# Fitting an antibody to the helical face of H-NS

The surface covered by this antibody Fv is a largely helical stretch at the N-terminus of an H-NS family protein from Pseudomonadota. It mixes hydrophobic side chains with charged and polar ones.

Target: MNLTQLLDEISKLDNATFVELTNQLSAQRQKRAQEIQAAAEQQIAVLTGGEAKAKGKRRPAAAKYVHPQSGQTWTGQGRQPKWFSEYLEKGGNEEDLKIK

Starting design: VH: DVQLQESGPSLVKPSQTLSLTCSVTGDSITRSIWSWIRKFPGNRLEYMGYVFSSDFSFYNPSLKSRISITRDTSKNQYYLDLNSVTTEDTATYYCANVHGTYWGQGTLVTVSA VL: DIVLTQSPATLSVTPGNSVSLSCRASQSVSNFLHWYQQKSHESPRLLIKYASTLASGIPSRFRGRGRGTRFRLSINSVETEDFGMYFCQQTFDNPYTFGGGTKLEIK

Numbering runs sequentially along each chain. Binder residues are marked VH or VL, and unmarked residues are the target's. Each variant is compared with the parent, the best design so far. All structures and binding changes come from computational modelling rather than measurement.

## VH S32P

Predicted affinity after VH S32P falls sharply. In CDR-H1, the serine hydrogen bonds to T17. Proline lacks the hydroxyl and constrains the backbone, but the variant cannot be placed reliably on the target, so the cause is uncertain. The parent stays.

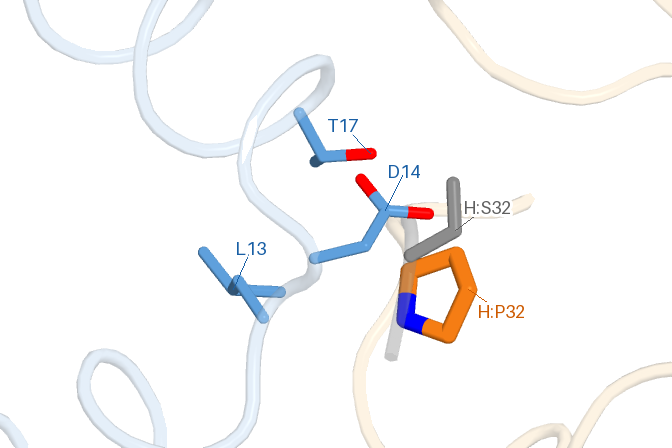
VH S32P overlaid on the parent's pose near L13, D14 and T17, with the old side chain gray, the new one orange and target residues blue. Only one of the repeated predictions is pictured each time, with dashes for its possible hydrogen bonds; the text goes by what most predictions agree on, which may be fewer bonds.

## VH S53T

With VH S53T, the target is expected to be held more tightly. The CDR-H2 serine rests against E9, while threonine reaches M1 too. Its extra methyl plausibly adds packing without sacrificing the hydroxyl. This becomes the parent.

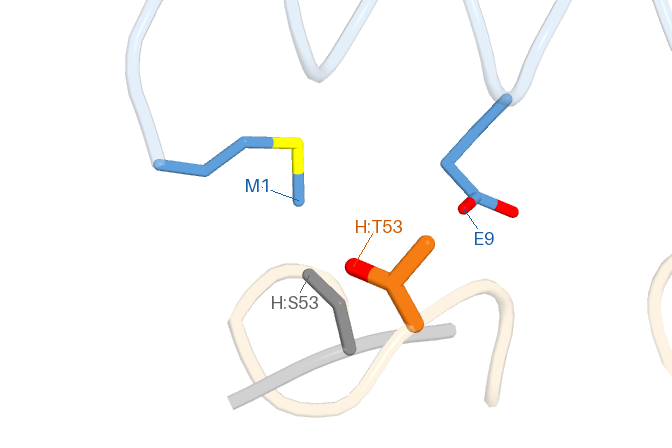
VH S53T beside M1 and E9.

## VH S32T + VL F92Y

Calculations indicate that this pair is roughly neutral for binding. VH T32 keeps the T17 hydrogen bond and adds packing there. In CDR-L3, VL Y92 retains A27 and K31 and bonds to K31 through its backbone, but Q30 loses contact with both this position and VL S30. Gains and losses may cancel, and neither mutation is kept.

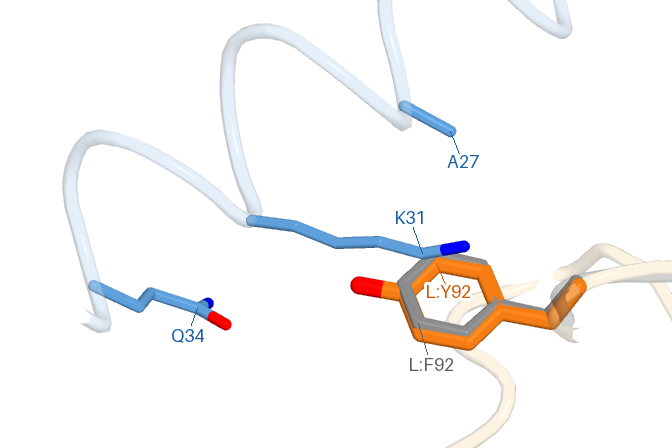
VL F92Y in the variant's pose, with A27, K31 and Q34.

## VH F52Y + VL T91H

This variant's modelled binding falls far short of the parent's. VH F52 lies against E9, I10 and L13, and tyrosine trades the I10 packing for hydrogen bonds to the E9 and I10 backbone. VL H91 keeps its backbone bond to Q24 and adds bonds to E20 and Q24. The pair is dropped despite these extra bonds, perhaps because the larger, polar groups fit poorly.

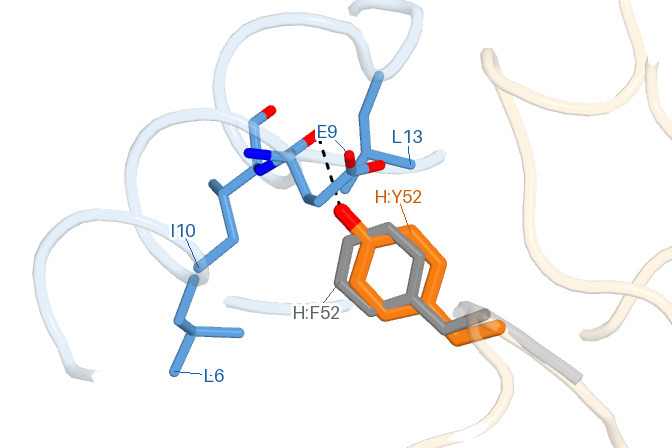
VH F52Y among L6, E9, I10 and L13.

## VL Y50H + VL Y96L

Relative to the parent, these mutations lower predicted affinity. VL Y50, in CDR-L2, hydrogen bonds to E20 and N23 and packs against N23, whereas the shorter histidine keeps only the N23 bond. Leucine at VL 96 cannot make tyrosine's bond to Q24. Either loss could matter, and both tyrosines stay.

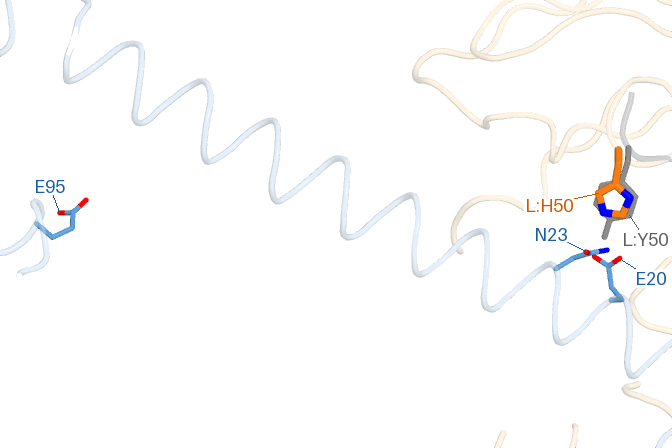
VL Y50H with E20, N23 and E95.

## VH H99S

Computed affinity after VH H99S is about unchanged. The CDR-H3 histidine touches A16, T17 and E20, and serine only E20. The ring's wider contact apparently contributes little on balance. The parent stands.

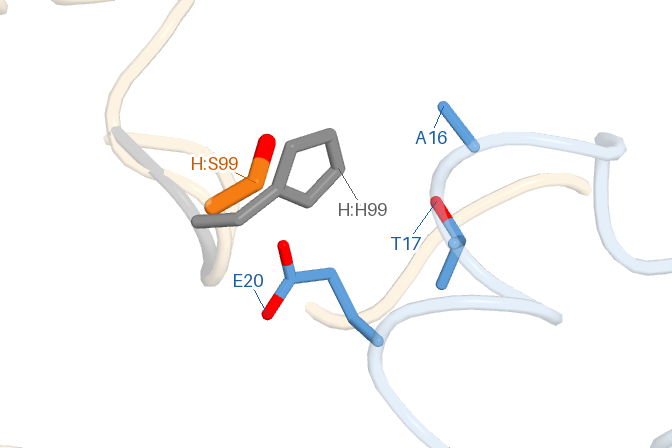
VH H99S near A16, T17 and E20.

## VL F32Y

Adopting VL F32Y is predicted to tighten the hold on the target. The CDR-L1 ring still sits against N23 and A27, and now also hydrogen bonds to their backbone. The hydroxyl seems to find partners at no cost to packing. This is the new parent.

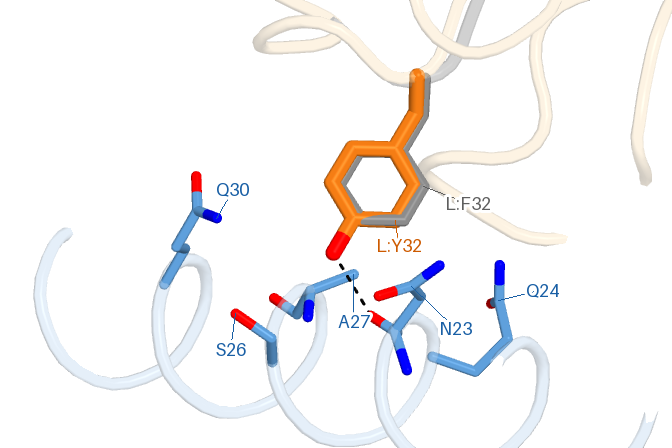
VL F32Y alongside N23, Q24, S26, A27 and Q30.

## VL Y96R

The calculations find VL Y96R about neutral for complex formation. A hydrogen bond to Q24 gives way to a salt bridge with E20, possibly an even trade. Arginine is not carried forward.

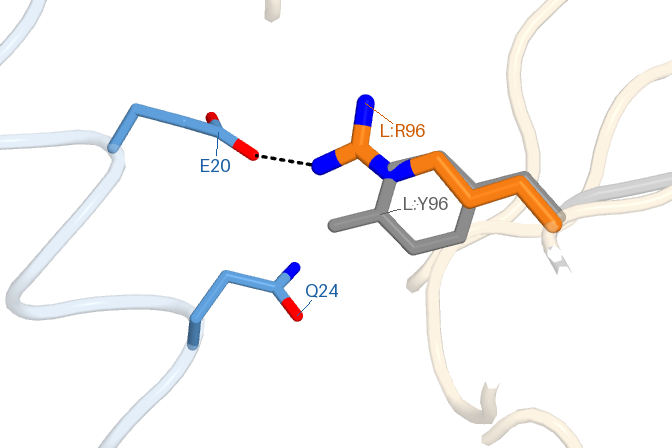
VL Y96R with E20 and Q24.

## VH F52Y

On its own, VH F52Y trails the parent in predicted binding. Again it gains backbone bonds to E9 and I10 but stops packing on I10. Burying a hydroxyl on this partly hydrophobic patch may cost more than the bonds repay, so phenylalanine stays.

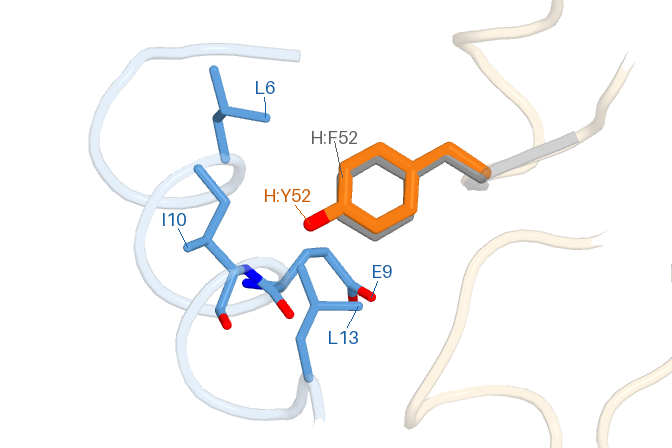
VH F52Y in the variant's pose, with L6, E9, I10 and L13.

## VH I33L + VL F92Y

Against the parent, this pair greatly lowers expected affinity and is discarded. VH I33 normally packs against T17, and VL F92 against A27, Q30 and K31, but no dependable pose emerges for the variant. VL F92Y was tolerated in an earlier pairing, which casts suspicion on leucine's different branching without isolating it.

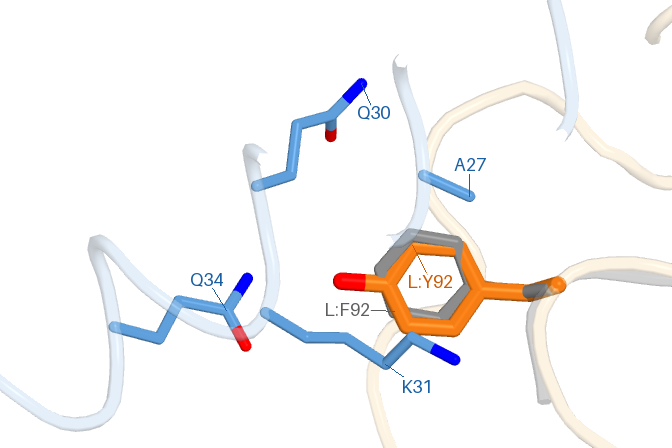
VL F92Y overlaid on the parent's pose near A27, Q30, K31 and Q34.

## VL Y50T

Modelled affinity after VL Y50T drops steeply. Threonine appears too short to reach E20 or N23, and VL F92 also loses its backbone bond to K31. A new salt bridge from VL K49 to E20 and a bond from VL T91 to Q24 evidently do not compensate. Tyrosine remains.

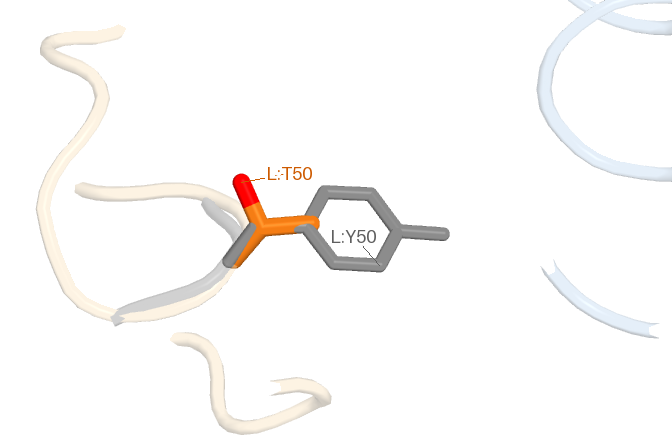
VL Y50T in the variant's pose, with no target residue near enough to draw.

## VH T30V + VL F92L

With these two mutations, the target is predicted to be held more weakly. Valine turns a glancing CDR-H1 contact into packing on K12. VL L92, however, keeps only A27, losing Q30 and K31, and the VL S30 bond to Q30 disappears. The missing ring is the likelier cause, though it is not tested alone. Neither is kept.

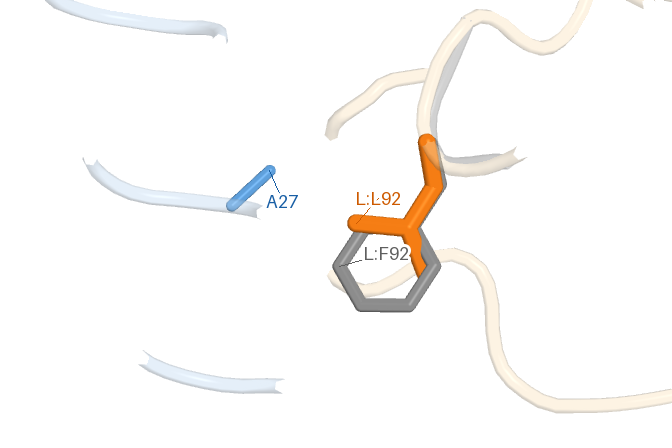
VL F92L in the variant's pose, beside A27.

## VH T30F + VH D55N

Calculations suggest this pair makes little difference to binding. Phenylalanine leans on K12, and asparagine contacts M1 as aspartate did. Neither added bulk nor a removed charge shows a clear benefit, so the parent continues.

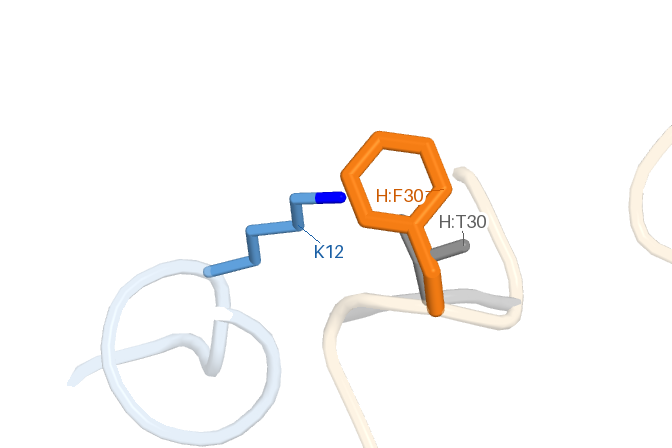
VH T30F in the variant's pose, next to K12.

## VH F56L

The VH F56L variant roughly matches the parent in computed binding. Leucine packs against M1, which the CDR-H2 ring only grazed, while VH H99 loses contact with A16. A ring seems optional here, but the mutation is not adopted.

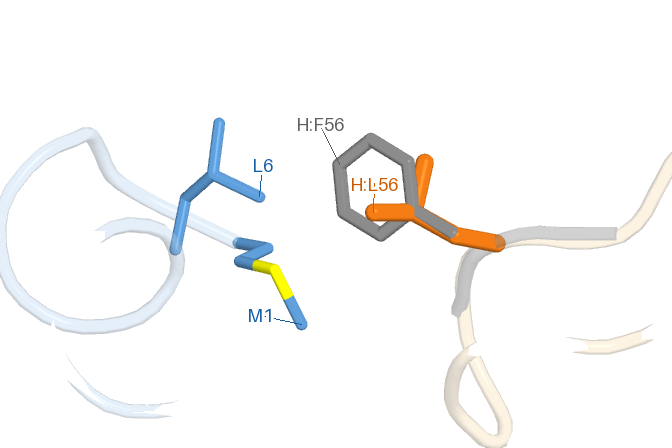
VH F56L in the variant's pose, with M1 and L6.

## VH H99V + VL D93F

With the parent as baseline, this pair raises predicted affinity and is kept. Valine touches only A16, giving up T17 and E20. Phenylalanine in CDR-L3 packs against K31 without aspartate's salt bridge, and VL Y96 loses its Q24 bond. The shrinking contacts do not explain the gain. Nonpolar side chains may be cheaper to bury here, but neither mutation can be credited alone.

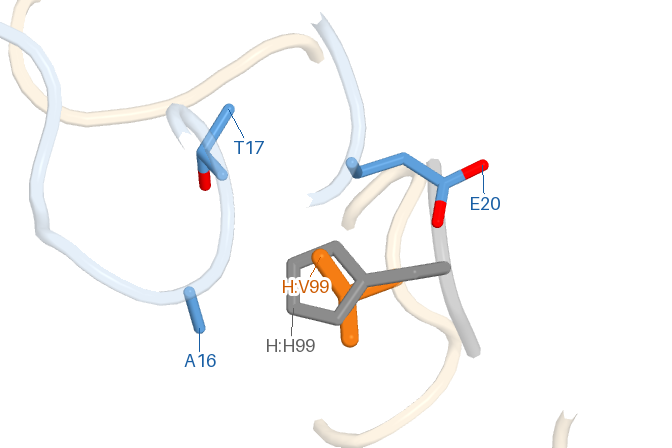
VH H99V near A16, T17 and E20.

## What this surface asks of a binder

The best design carries VH S53T + VH H99V + VL F32Y + VL D93F. It is predicted to bind far better than the start, with moderate confidence in the modelled interface.

Final design: VH: DVQLQESGPSLVKPSQTLSLTCSVTGDSITRSIWSWIRKFPGNRLEYMGYVFTSDFSFYNPSLKSRISITRDTSKNQYYLDLNSVTTEDTATYYCANVVGTYWGQGTLVTVSA VL: DIVLTQSPATLSVTPGNSVSLSCRASQSVSNYLHWYQQKSHESPRLLIKYASTLASGIPSRFRGRGRGTRFRLSINSVETEDFGMYFCQQTFFNPYTFGGGTKLEIK

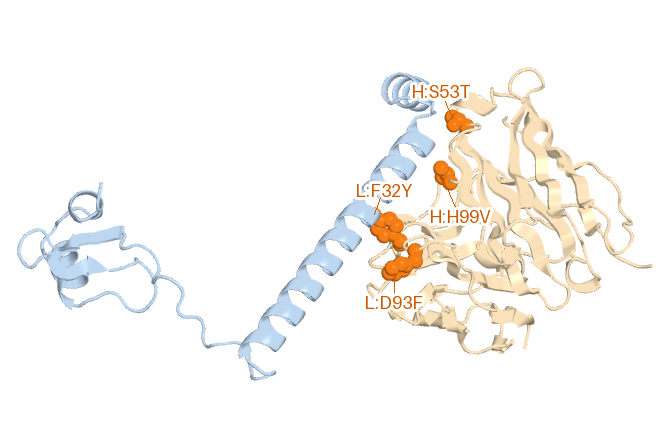
The final complex, with the target pale blue, the binder pale orange and the mutated side chains as orange spheres.

Around M1 to L13, the predictions favor phenylalanine at VH 52 and threonine at VH 53, with framework VH R71 pairing with E9. At T17, they favor a small hydroxyl side chain at VH 32 and keeping isoleucine at VH 33. VH 30, 55 and 56 look more forgiving.

From E20 to K31, they favor aromatics: tyrosines at VL 50 and VL 32 to combine packing with hydrogen bonds, and a ring at VL 92 to span A27 to K31. Valine at VH 99 and phenylalanine at VL 93 are supported as a pair.

They argue against proline at VH 32, tyrosine at VH 52 and shorter side chains at VL 50, and less directly against histidine at VL 91 and leucine at VH 33 or VL 92. On this modelled surface, an added hydrogen bond seems most useful when the packing around it survives.